The target is a bacterial DUF3127 domain-containing protein.

Target sequence: MSFDVTGKLVEKFDEQQVNDTFKKREFVIEVSSYNNASTYTDFLKFQLVQDKCALIDNFGVGSSVKVHFNLKGRKWEKDGNTMYFNMLDAWRIENNTDQVSNSFDDGIVVPENEDVPF

Starting binder sequence: SSSDEELEELLDRLYTLMMFYDMVREFKREMEEQPGGEGAVRMAEMIMEDLEEEIEELYEEIREVMEQ

Nothing here comes from a binding experiment: every structure and every effect is a prediction.

## Position 18

What does M18Y, in the binder's first helix, do? Predicted binding is essentially unchanged, and the starting design remains the reference. Both methionine and tyrosine rest against target F22, so the aromatic ring brings no new partner.

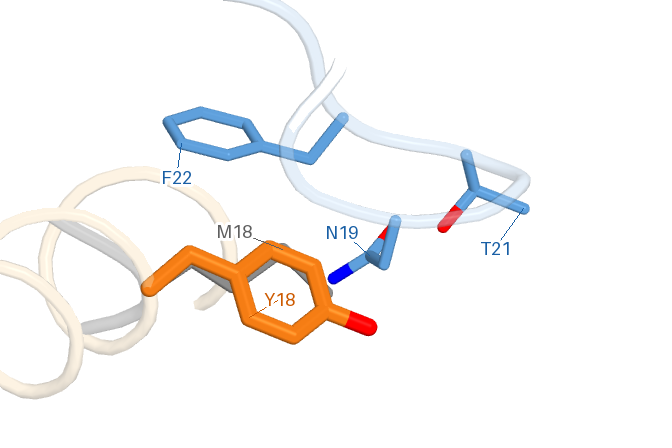
M18Y near target N19, T21 and F22, with the old side chain gray, the new one orange and target residues blue. In every panel, a dashed line is a polar contact in that particular model; the discussion ignores those that don't recur across predictions.

## Positions 12, 20 and 54

How does a mutant with D12E, F20L and E54N fare? It shows a large predicted loss and is dropped. In the reference, binder D12 and E54 form salt bridges with target K72 and R74, while binder F20 lies across target K72, G73, R74, F85, N86 and M87. Leucine is smaller and asparagine uncharged, but the mutant cannot be reliably placed, so the cause stays open.

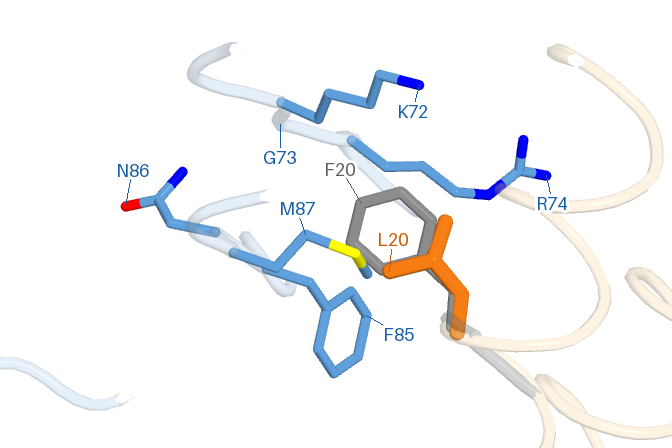
F20L laid onto the reference pose, near target K72, R74, F85 and M87.

## Positions 24, 26 and 43

What about V24Y, E26H and M43A together? The calculation strongly disfavors them. Binder V24 touches target F85, binder E26 pairs with target K24, and M43, in the second helix, meets target W76, N81 and M83. Crowding, a lost charge or lost packing could each matter; no dependable complex emerges to tell them apart.

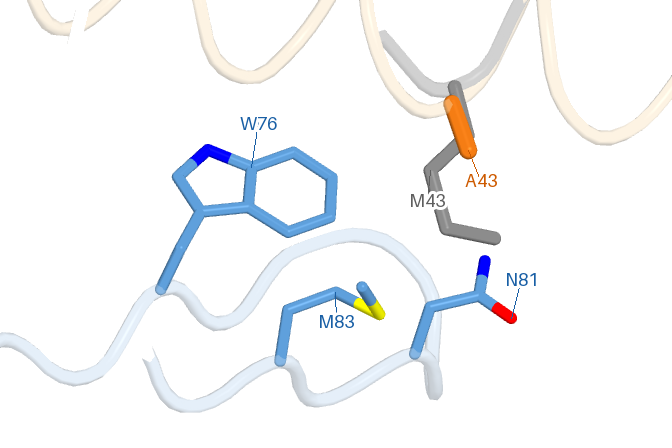
M43A laid onto the reference pose, near target W76, N81 and M83.

## Positions 20, 54 and 59

What happens with F20L, E54I and Y59L? Predicted binding is sharply reduced, and the binding mode becomes uncertain. Binder Y59 only grazes target T21, so the likelier causes are losing the F20 ring and the acid facing target R74, though neither is isolated.

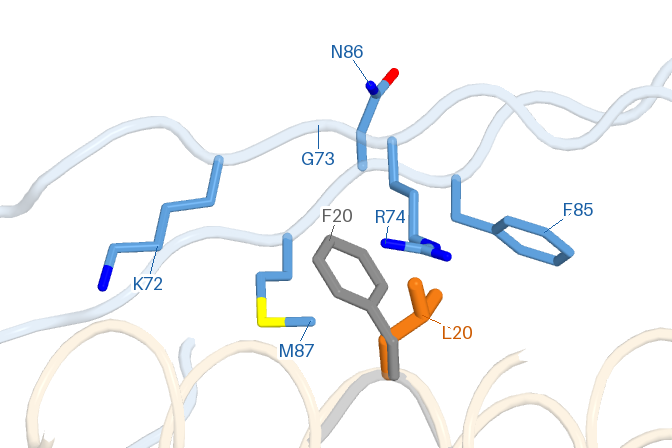
F20L overlaid on the reference pose, beside target G73, R74, F85 and M87.

## Position 20

What does F20N do alone? It is expected to reduce affinity greatly, leaving no trustworthy model of the complex. A small polar amide probably cannot replace a ring that covers target F85, M87 and the K72–R74 stretch of strand.

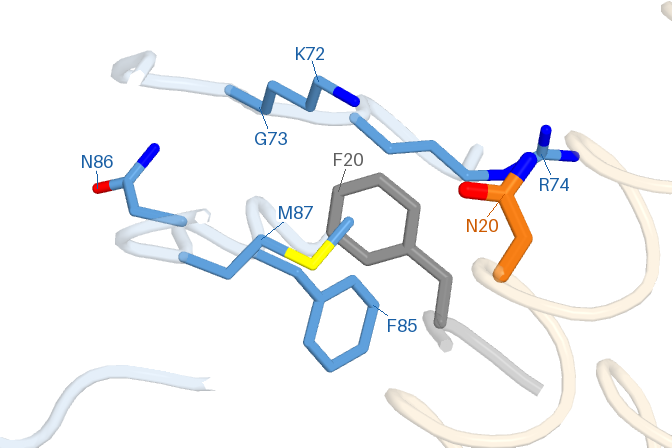
F20N near target K72, G73, R74, F85, N86 and M87.

## Position 46

How does M46A, in the second helix, compare? Predicted binding is improved, and this mutant becomes the reference. Methionine touched target W76 and K78; alanine keeps only K78. Binder F20 now reaches target W76, and binder F27 reaches target M83 and F85, although some second-helix contacts go, including the hydrogen bond from binder D50 to target W76. Removing bulk may let the helices settle differently.

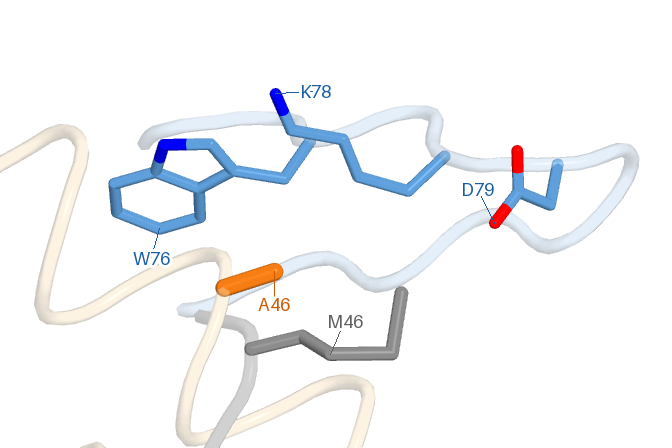
M46A near target W76, K78 and D79.

## Positions 20, 27 and 54

What comes of adding F20V, F27Y and E54R? The result is far inferior by the score, with no reliable placement. Valine shrinks the central ring position, tyrosine brings a hydroxyl toward target M83 and F85, and arginine replaces the partner of target R74 with a like charge. Any of these could contribute.

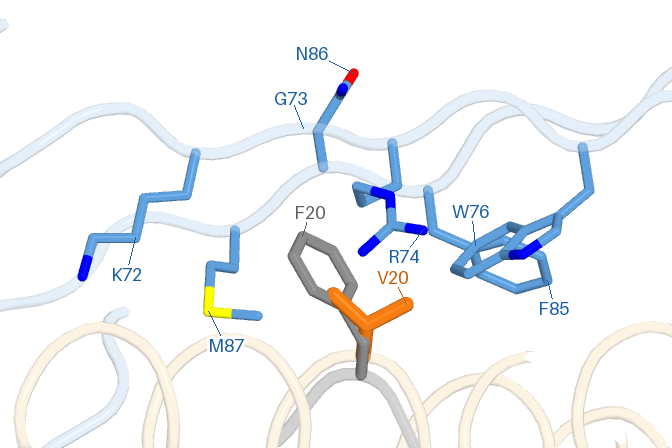
F20V laid onto the reference pose, near target R74, W76, F85 and M87.

## Position 18 again

Does M18Y behave differently alongside A46? Predicted binding is again about the same, and the reference stands. Either side chain contacts only target F22, suggesting some freedom at this position.

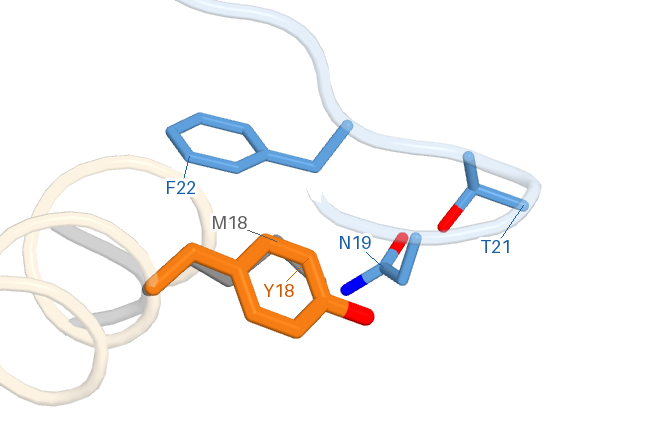
M18Y near target N19, T21 and F22.

## Positions 27, 43 and 54

What is the effect of F27I, M43V and E54A? They give a predicted loss and are not kept. Binder I27 no longer reaches target M83 and F85. Binder M43 spanned target W76, E77, K78, N81 and M83, whereas valine meets only W76. Alanine at 54 cannot form the salt bridge to target R74. The cost may well be shared.

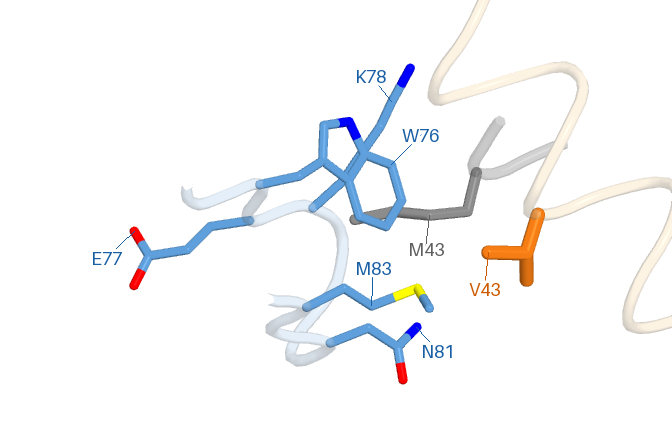
M43V near target W76, K78, N81 and M83.

## Positions 47, 51 and 61

How do I47A, L51F and E61Q fare? The calculation favors them, and all three enter the reference. Binder A47 keeps target W76 but gives up M83. Binder L51 touched only target W76, while phenylalanine also reaches R74 and F85, and binder D50 regains its hydrogen bond to W76. Position 61 has no lasting target contact. The smaller residue may make room for the ring a helical turn away, but neither is tested alone.

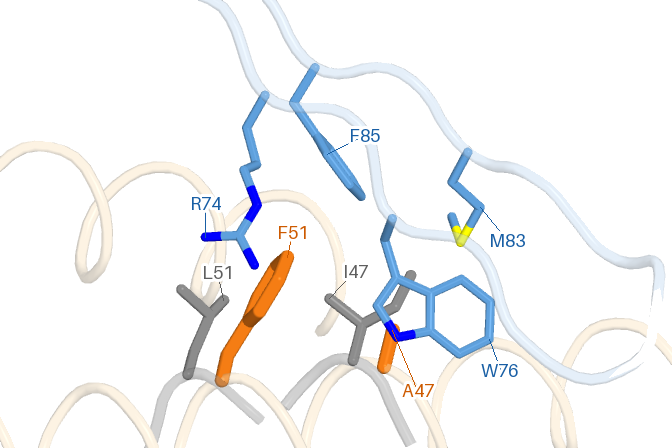
L51F and I47A near target R74, W76, M83 and F85.

## Positions 4, 5 and 15

What do D4E, E5R and Y15D change? Predicted binding is reduced, so the reference stays. Binder positions 4 and 5 lie off the interface. Binder Y15 covered target F22, V49 and Q50; aspartate hydrogen-bonds to Q50 but leaves both nonpolar partners, plausibly a poor exchange.

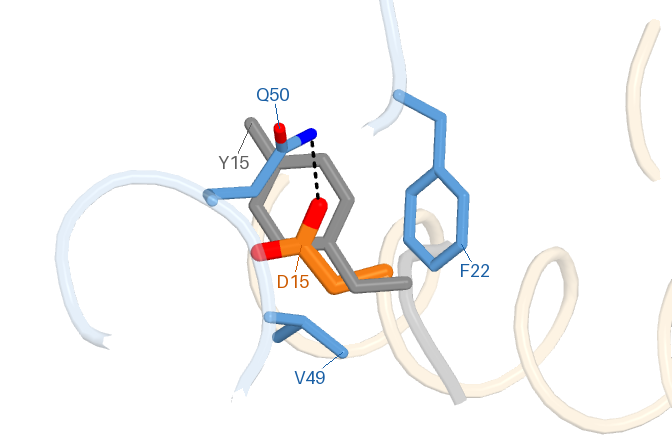
Y15D near target F22, V49 and Q50.

## Position 22

What if the binder takes D22L? The calculation shows no clear preference, and D22 is retained. Leucine keeps the contact with target V18 and trades the salt bridge to target K24 for nonpolar contact with that lysine. The two interactions may be of similar value here.

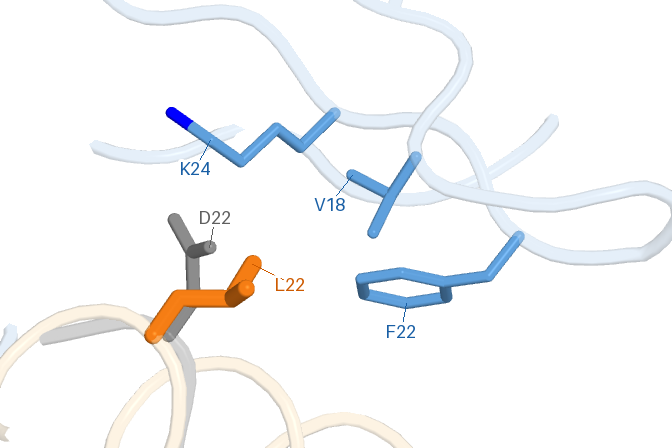
D22L near target V18, F22 and K24.

## Positions 12, 17 and 47

How does the combination of D12R, L17T and A47P perform? A large predicted loss rules it out. Binder R12 loses the salt bridge to target K72, while position 17 still only brushes target R74. Binder P47 keeps touching target W76, but proline lacks the backbone NH a helix needs and may distort it.

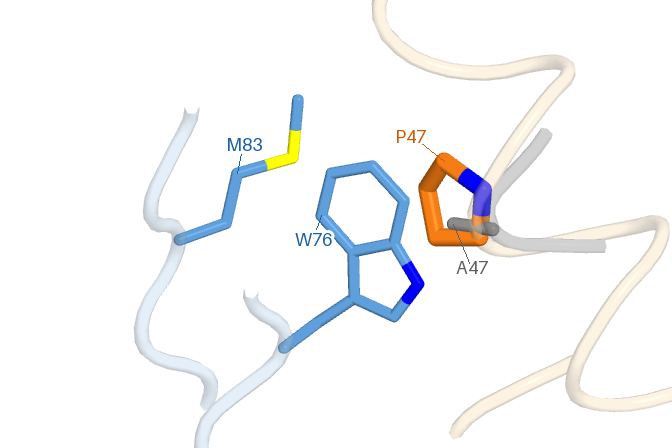
A47P near target W76 and M83.

## Positions 24, 54 and 59

Where do V24I, E54D and Y59N leave the design? Predicted binding is greatly reduced. Binder I24 still meets target F85, and binder D54 still pairs with target R74. Binder N59 loses the hydrogen bond tyrosine made to target T21, and binder F27 leaves target M83. These modest changes do not readily explain so large a drop.

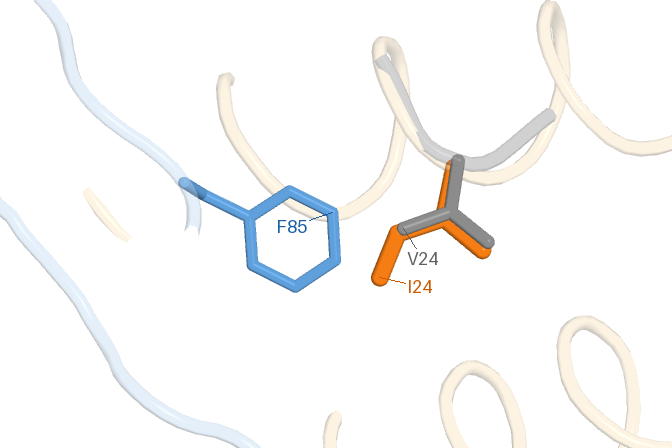
V24I beside target F85.

## Positions 6, 24 and 58

What follows from E6R, V24A and L58T? They are expected to enhance affinity, and the mutant becomes the reference. Binder A24 touches target F85 as valine did, positions 6 and 58 stay off the interface, and binder F51 loses target W76. Alanine suits helices better than valine, but the contacts do not account for the gain.

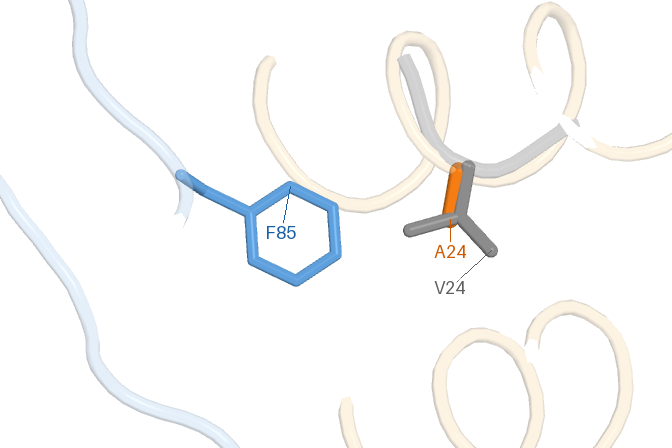
V24A beside target F85.

## Positions 17, 50 and 51

What happens with L17K, D50S and F51M? This mutant is strongly disfavored by the calculation and has no dependable binding mode. In the reference, binder D50 hydrogen-bonds to target W76 and pairs with K78, and binder F51 lies against target R74 and F85. The mutations remove that charge and that ring, and may put a lysine near target R74; their separate effects are unknown.

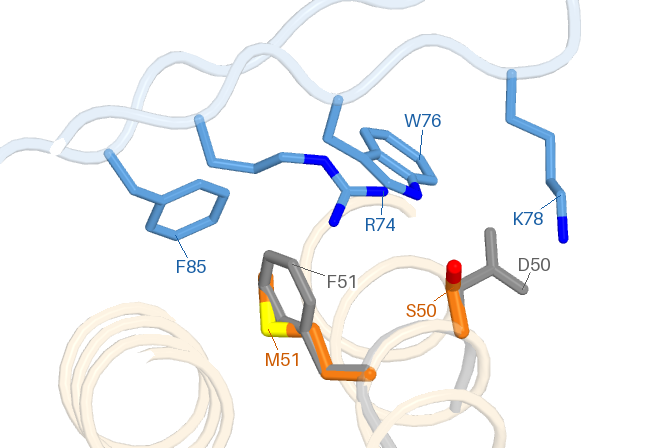
F51M and D50S laid onto the reference pose, near target R74, W76, K78 and F85.

## Positions 18, 51 and 59

How do M18Q, F51L and Y59E compare with the reference? They are expected to reduce affinity substantially. Binder Q18 keeps target F22, but L51 holds only target R74, losing F85, and E59 loses the hydrogen bond to target T21. Binder D50, though unmutated, loses its links to target W76 and K78, suggesting that the second helix sits less well.

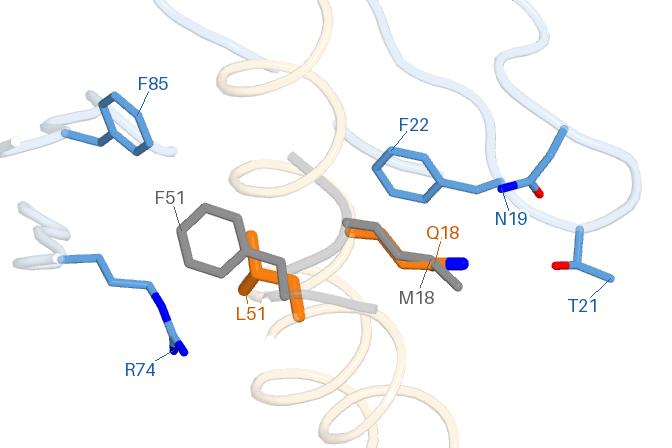
M18Q and F51L near target F22, R74 and F85.

## Positions 15, 47 and 50

What do Y15L, A47M and D50M do? Predicted binding falls steeply, and the reference stands. Binder L15 keeps target F22 and Q50 but loses V49. Binder M50 touches target W76 without the hydrogen bond or the salt bridge to K78. Binder M47 gains target F85, yet binder A24 and F27 lose target F85 and M83, respectively, so the added bulk may displace its neighbors.

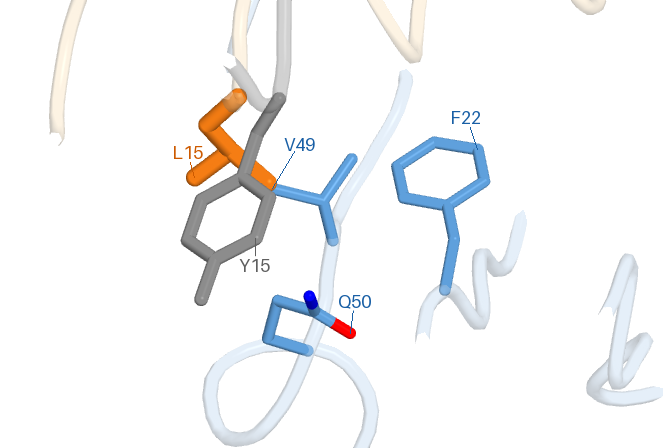
Y15L near target F22, V49 and Q50.

## What the predictions favor

The best design carries E6R, V24A, M46A, I47A, L51F, L58T and E61Q, and its predicted binding is far better than that of the starting design.

Final binder sequence: SSSDERLEELLDRLYTLMMFYDMAREFKREMEEQPGGEGAVRMAEAAMEDFEEEIEETYEQIREVMEQ

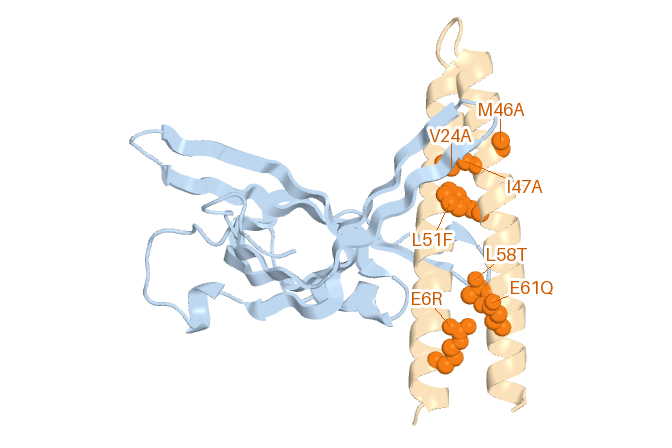
The final complex, with the target pale blue, the binder pale orange and side chains that differ from the start shown as orange spheres.

The predictions favor a nonpolar center on the target's strands. Binder F20 has the clearest support: every mutant replacing it shows a large predicted loss, including F20N alone. Binder F51 joins it against target R74 and F85, with M19, M23, F27 and M43 extending the nonpolar face and Y15 covering target F22, V49 and Q50.

Small side chains are favored at binder positions 46 and 47, beside target W76, and at 24, beside target F85, though only M46A is isolated. Around the center, acidic binder residues meet the target's positive charges: D12 with K72, E26 with K24, D50 with K78 and E54 with R74. Binder Y59 adds a hydrogen bond to target T21. Position 18 accepts methionine or tyrosine, and position 22 aspartate or leucine.

The calculations argue against shrinking F20 and, on weaker evidence from combined mutations, against removing the other interface rings, neutralizing or reversing those four acids, adding bulk at 24 or 47, and putting proline in the second helix.